# Mutating a nanobody against a helix-turn-helix protein

The starting design is a 116-residue nanobody modelled against a helix-turn-helix domain protein from Desulfovibrionaceae. All structures and outcomes here are computed, and none has been tested experimentally.

Target: MELVLDLSQVERETALRTWLAYHGIGEKQLAIQVGVSPSSITRIIKGERASRDLVERLVGVGIPASLLPEPGPGRPPRR

Starting nanobody: QVQLQESGGGLVQAGGSLRLSCAASGNTGGIKFYGWYRQAPGKEREFVAGIAGDRTNYADSVKGRFTISRDNAKNTVYLQMNSLKPEDTAVYYCAAFTSSTLRLYWGQGTQVTVSS

The predicted pose of the binder on its target:
Amino acid sequence: MELVLDLSQVERETALRTWLAYHGIGEKQLAIQVGVSPSSITRIIKGERASRDLVERLVGVGIPASLLPEPGPGRPPRR
Amino acid sequence: QVQLQESGGGLVQAGGSLRLSCAASGNTGGIKFYGWYRQAPGKEREFVAGIAGDRTNYADSVKGRFTISRDNAKNTVYLQMNSLKPEDTAVYYCAAFTSSTLRLYWGQGTQVTVSS
């Protein structure tokens, strides 16, 4: 059974930083695990939208989706 | 079931240092996490630093200046604040999670005022 932290007392950025700290997950470690730069992780924590694929990878680490910013418009990569 | 008591706040000049303490009492055996948070007037409470086991996390605005540490024998966590700036002025709160309730327990807060 997965235990769920009650982070409803604080706003999203603070809740996400708390979640990471509770689980002992560093920003650099997270960046490596999901394949992005550390600055990308910092921007997501601050609320920048990210691609659907990246959001899904972060959820795959175990981060509750409610703590992540909404995915961007989700449109195809330019090319 | 857990009480947290902060101490060590006060008035300090920019560039100075303070050490905050947070003593935990009550049913402390299940505490898995301590955190320091702060709230300036008109702003939301923000994460400053956290410690779980041997791992620490810091907000970007305090990295390199603040250090969280703990003394497990005393059930106490500390925040060493160096190179203080007027922007660090806030009420600082200690918080903790236990494994049994997964709810944040909060202290009453201690005022830190940094004058220029």

Numbering is sequential along each chain, not by an antibody scheme.

The nanobody lies along a target helix bearing Thr14, Arg17, Thr18, Ala21 and Tyr22. Its framework Tyr37 and Phe47, with CDR1 Phe33, cover that face. CDR2 reaches the target's Gly24 and Ile25, while CDR3 meets the target's N-terminal stretch. Each trial is compared with the parent, the best design so far.

## Trial 1: Ser99 to Phe, Leu104 to Thr

Q: In CDR3, Ser99 grazes target Leu3, and Leu104 grazes target Asp6 and Gln9. Could Ser99 to Phe with Leu104 to Thr weaken the interaction?

A: Yes, the prediction is much weaker, and the parent stays. No reliable pose emerges. Added bulk or a lost hydrophobic side chain could be responsible.

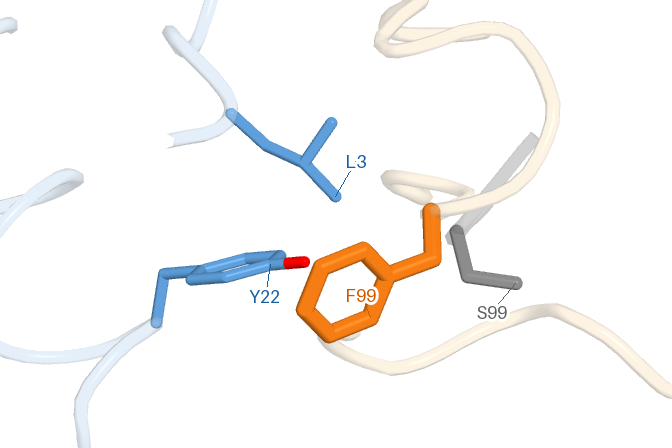
Ser99 to Phe overlaid near target Leu3 and Tyr22, with old side chains gray, new ones orange and target residues blue. These views use one predicted model apiece and draw its polar contacts as dashes; the discussion ignores those that don't recur across predictions.

## Trial 2: Ala52 to Tyr, Leu104 to Ile

Q: CDR2 Ala52 rests on target Tyr22, and Leu104 skims target Asp6 and Gln9. Does Ala52 to Tyr with Leu104 to Ile weaken binding?

A: Yes, predicted binding falls sharply, and both are dropped. The complex has no dependable pose. Tyrosine may be too large here, but neither mutation is tested alone.

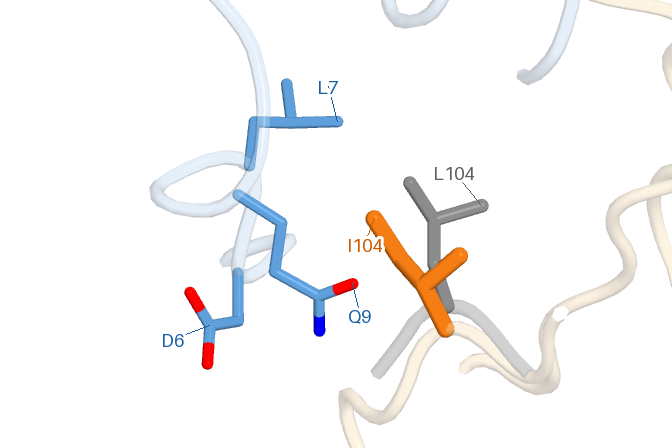
Leu104 to Ile overlaid near target Asp6, Leu7 and Gln9.

## Trial 3: Phe33 to Tyr, Phe97 to Asn

Q: Phe33 covers target Thr18, Ala21 and Tyr22, while CDR3 Phe97 covers target Leu5, Leu7 and Tyr22. How do Phe33 to Tyr and Phe97 to Asn rate together?

A: Very harmful, by prediction, so the parent stays. The nanobody shifts pose: Tyr33 meets target Gly60 and Val61, and Asn97 hydrogen-bonds to that valine's backbone. The added polarity may suit the original hydrophobic patch poorly.

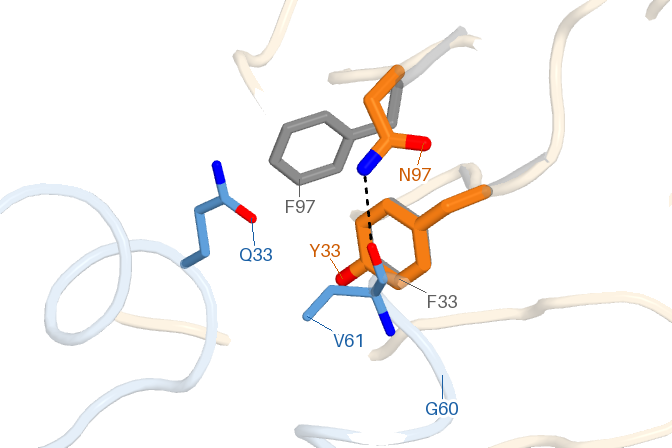
Phe33 to Tyr and Phe97 to Asn overlaid near target Gln33, Gly60 and Val61.

## Trial 4: Phe97 to Arg

Q: Phe97 lies against target Leu5, Leu7 and Tyr22. Phe97 to Arg would impair recognition: true?

A: True, modelled recognition suffers badly, and the mutation is discarded. No convincing pose remains, probably because burying a charge among leucines is costly.

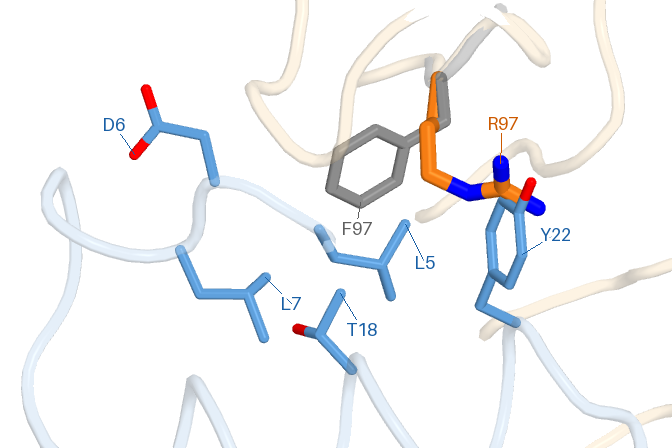
Phe97 to Arg overlaid near target Leu5, Leu7 and Tyr22.

## Trial 5: Tyr58 to Arg, Arg103 to His

Q: CDR2 Tyr58 brushes target Arg17, and CDR3 Arg103 brushes target Asp6 and Gln9. What do Tyr58 to Arg and Arg103 to His do to binding?

A: Predicted binding is about unchanged, so the parent stays. Arg58 finds no lasting contact, while His103 rests on and hydrogen-bonds to target Asp6. Both positions may be peripheral, or their effects may cancel.

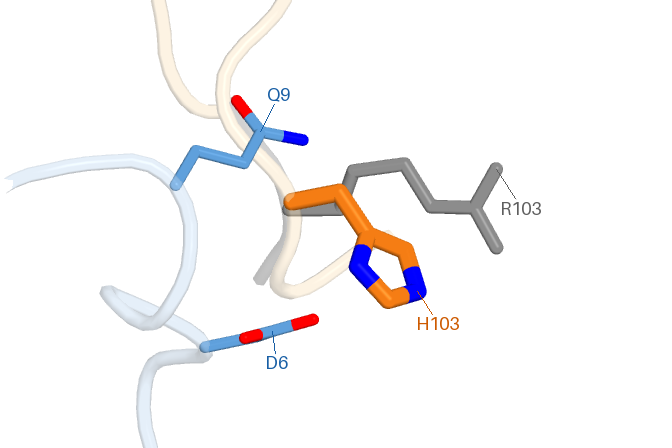
Arg103 to His beside target Asp6 and Gln9.

## Trial 6: Leu104 to Arg

Q: Leu104 only skims target Asp6 and Gln9. Should Leu104 to Arg go forward?

A: No, it is predicted to undermine binding severely. No trustworthy pose is found. Leucine's sparse contacts don't explain this, though a long, charged side chain may fit poorly near target Leu7.

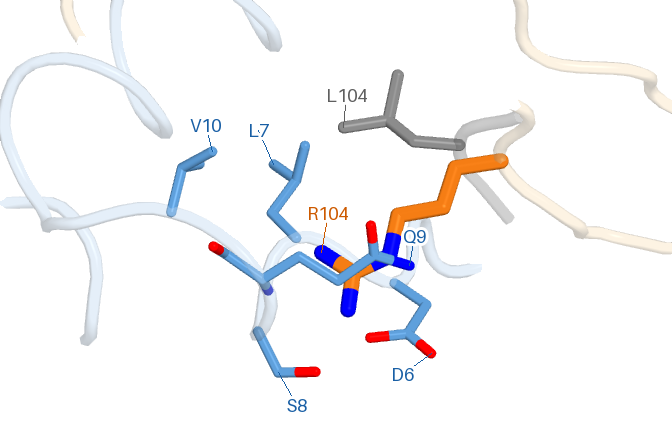
Leu104 to Arg overlaid near target Asp6 through Val10.

## Trial 7: Ala52 to Thr

Q: Ala52 sits against target Tyr22. Could Ala52 to Thr weaken the interaction?

A: Unlikely; it is predicted to strengthen it, and this becomes the parent. Thr52 keeps that contact and hydrogen-bonds to the backbone of target Ala21 and Tyr22. A compact, branched side chain may fill the space better, with its hydroxyl suiting the helix end.

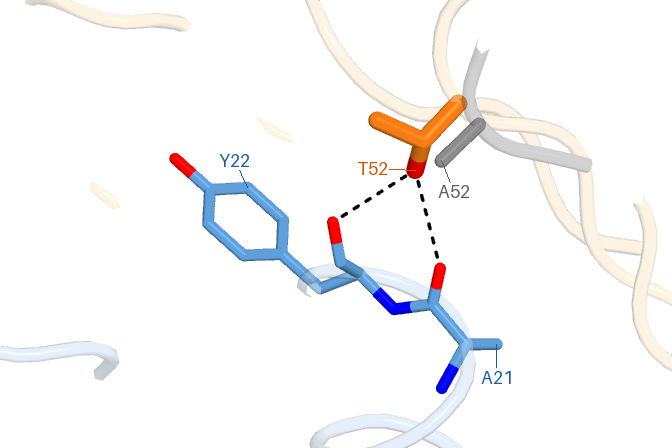
Ala52 to Thr beside target Ala21 and Tyr22.

## Trial 8: Asn57 to Tyr, Leu102 to Lys

Q: CDR2 Asn57 touches target Ala21 and hydrogen-bonds to the target's Ile25 backbone. CDR3 Leu102 lies along target Leu3, Val4 and Leu5, pairing backbones with Asp6. Does Asn57 to Tyr with Leu102 to Lys weaken binding?

A: Yes, greatly in the model, and the parent stays. Tyr57 covers target Ala21, Gly24 and Ile25 and hydrogen-bonds to the Gly24 backbone. Lys102 retains only target Val4, losing the backbone pairing. Phe97 also leaves target Leu7, and Arg103 leaves target Asp6, suggesting a loosened CDR3.

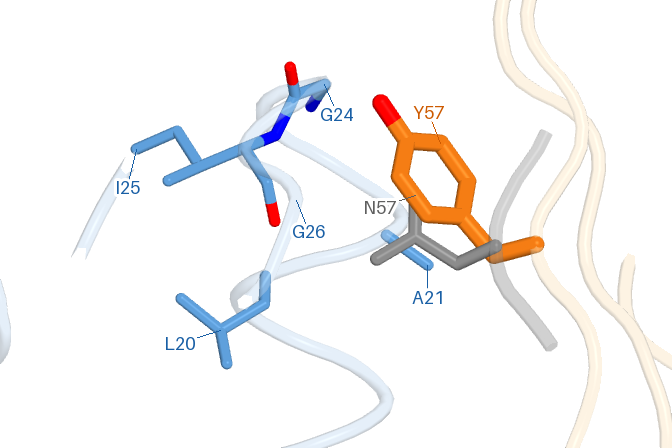
Asn57 to Tyr beside target Ala21, Gly24 and Ile25.

## Trial 9: Phe97 to Ile, Leu102 to Lys

Q: Phe97 touches target Leu5, Leu7, Thr18 and Tyr22, and Leu102 follows target Leu3 through Asp6. How do Phe97 to Ile and Leu102 to Lys rate together?

A: Beneficial, by prediction, and both join the parent. Ile97 keeps target Leu5 and Tyr22. Lys102 preserves leucine's contacts and backbone pairing, and also reaches target Tyr22. Leu104 settles on target Leu7, while Arg103 eases off target Asp6. The smaller isoleucine may give its neighbours room, but the credit belongs to the pair.

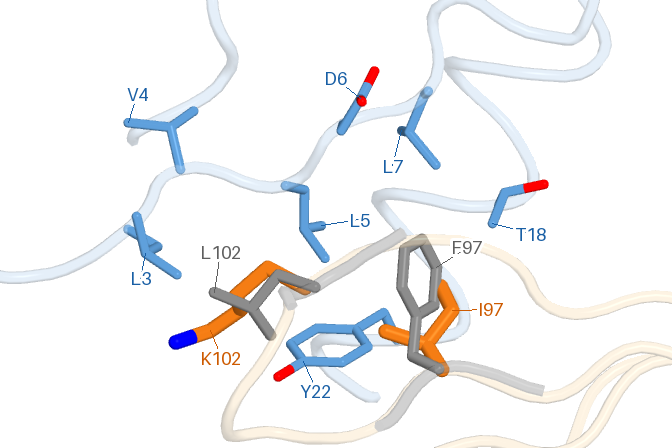
Phe97 to Ile and Leu102 to Lys beside target Leu3 through Leu7, Thr18 and Tyr22.

## Trial 10: Phe33 to Pro

Q: Phe33 spans target Thr18, Ala21 and Tyr22. Phe33 to Pro would impair recognition: true?

A: True, predicted recognition is heavily impaired, and Phe33 stays. The model finds no secure pose. Proline removes a broad aromatic surface and may distort the backbone.

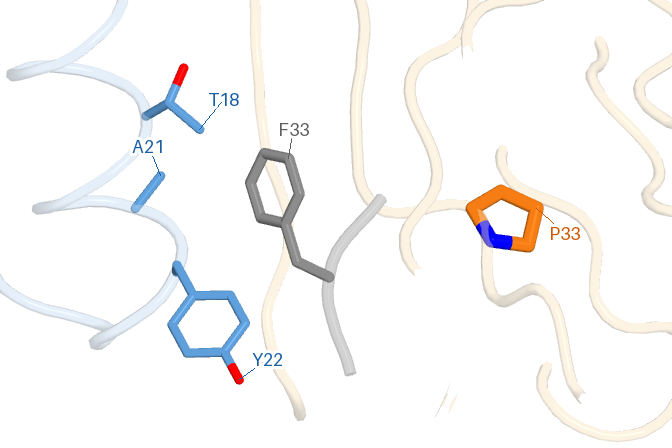
Phe33 to Pro overlaid near target Thr18, Ala21 and Tyr22.

## Trial 11: Leu104 to Ala

Q: Leu104 now rests on target Leu7. What does Leu104 to Ala do to binding?

A: It impairs predicted binding, so Leu104 stays. Ala104 merely grazes target Asp6 and Gln9, and Thr52 loses its hydrogen bond to target Ala21. Alanine seems too short to cover the target's leucine.

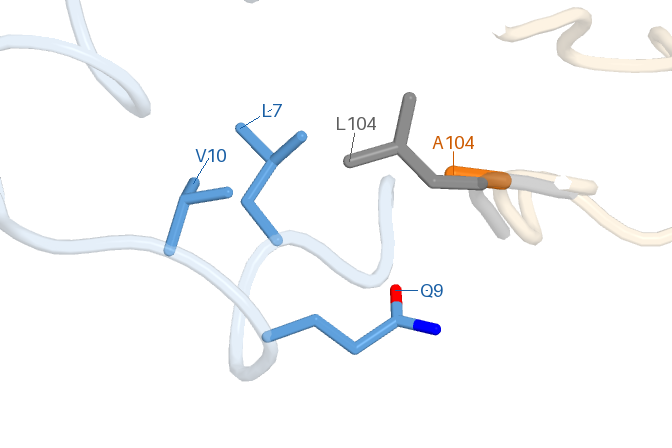
Leu104 to Ala beside target Leu7, Gln9 and Val10.

## Trial 12: Thr52 to Ile

Q: Thr52 touches target Tyr22 and hydrogen-bonds to the Ala21 and Tyr22 backbone. Should Thr52 to Ile go forward?

A: It is optional, since predicted binding hardly moves; the parent keeps Thr52. Ile52 touches target Tyr22 without those bonds, and Leu104 gains a backbone hydrogen bond to target Gln9. Branched shape may matter as much as the hydroxyl.

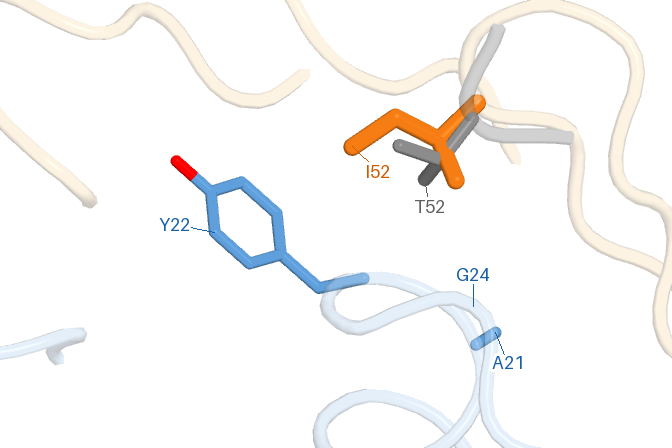
Thr52 to Ile beside target Ala21, Tyr22 and Gly24.

## Trial 13: Gly50 to Glu

Q: CDR2 Gly50 makes only glancing contact with target Ala21. Could Gly50 to Glu weaken the interaction?

A: Yes, the predicted loss is large, and Gly50 stays. No pose is dependable. There is probably little room for a side chain, particularly a charged one.

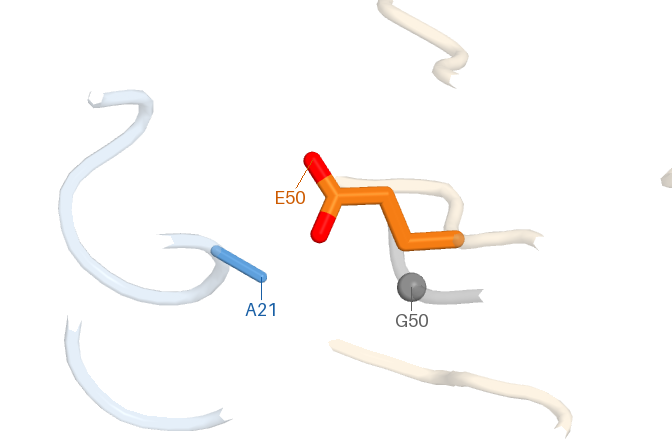
Gly50 to Glu overlaid near target Ala21.

## Trial 14: Lys32 to Arg, Arg103 to Lys

Q: CDR1 Lys32 leans on target Tyr22, and Arg103 brushes target Asp6 and Gln9. Does Lys32 to Arg with Arg103 to Lys weaken binding?

A: No, predicted binding looks unaffected, and the parent stays. Arg32 still leans on target Tyr22, and Lys103 grazes target Asp6. Both swaps preserve a long, positive side chain, which probably explains the tolerance.

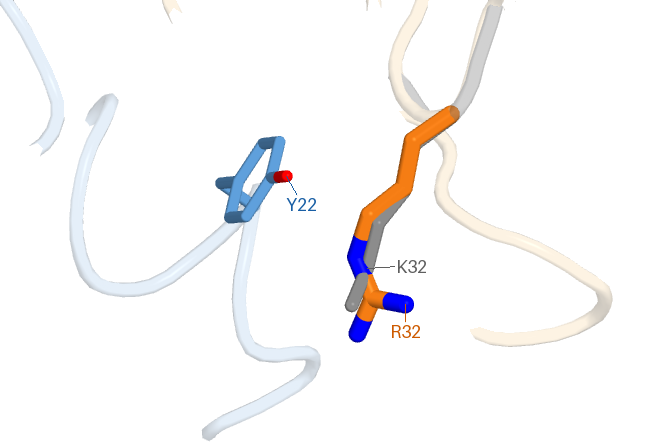
Lys32 to Arg beside target Tyr22.

## Trial 15: Asn57 to Tyr

Q: Asn57 touches target Ala21 and hydrogen-bonds to the target's Ile25 backbone. How does Asn57 to Tyr rate alone?

A: Neutral, by prediction, so Asn57 stays. Tyr57 covers target Ala21, Gly24 and Ile25, hydrogen-bonding to the backbone of the latter pair. However, Thr52 loses target Tyr22, and Arg55 loses target Gly24. Gains and losses appear to balance.

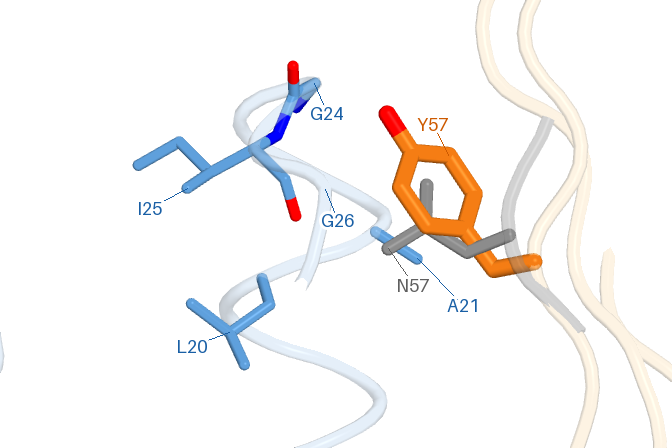
Asn57 to Tyr beside target Ala21, Gly24 and Ile25.

## Trial 16: Gly50 to Phe

Q: Gly50 lies just within reach of target Ala21. Gly50 to Phe would impair recognition: true?

A: True, modelled recognition is far poorer, and the parent stays. Phe50 contacts target Ala21, but Phe47 loses target Thr18 and Ala21, and Thr52 loses its hydrogen bond to target Tyr22. As with glutamate, crowding is the likely cause.

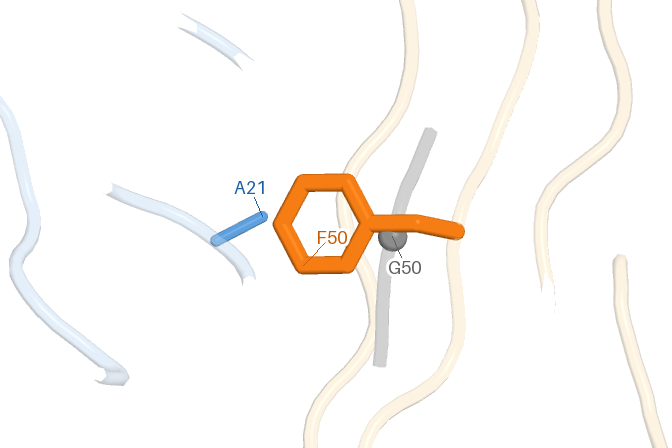
Gly50 to Phe beside target Ala21.

## The resulting design

The best design comes from trial 9 and carries Ala52 to Thr, Phe97 to Ile and Leu102 to Lys. It is predicted to bind far better than the start, with a confidently modelled interface.

Final nanobody: QVQLQESGGGLVQAGGSLRLSCAASGNTGGIKFYGWYRQAPGKEREFVAGITGDRTNYADSVKGRFTISRDNAKNTVYLQMNSLKPEDTAVYYCAAITSSTKRLYWGQGTQVTVSS

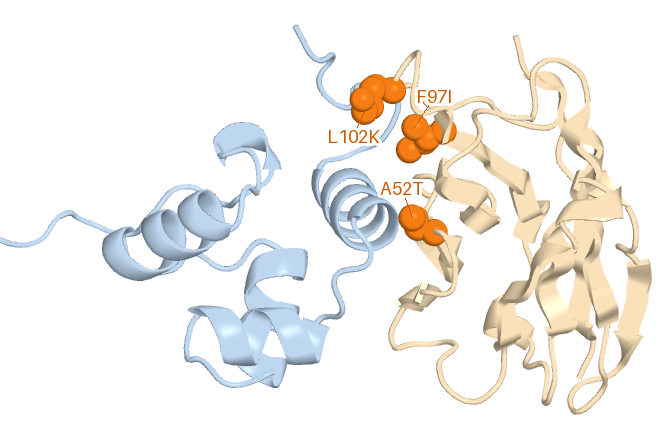
The final complex, with the target pale blue, the nanobody pale orange and mutated side chains as orange spheres.

## What this target wants

The predictions favor aromatic cover of the target helix from Thr14 to Tyr22. The nanobody's Phe33 provides it alongside Tyr37 and Phe47, which are never mutated here. Position 50 is best left as glycine, and position 52 suits a branched threonine or isoleucine.

Against target Leu5 and Leu7, the predictions favor hydrophobic residues at nanobody positions 97 and 104. Ile97 with Lys102 is the best combination tried, keeping Leu104 on target Leu7 and the backbone pairing with target Asp6. Nanobody positions 32, 57, 58 and 103 appear more forgiving.

They argue against arginine at 97 or 104, alanine at 104, proline at 33 and bulk at 50. A new contact is no guarantee of better predicted binding when neighbouring residues lose theirs.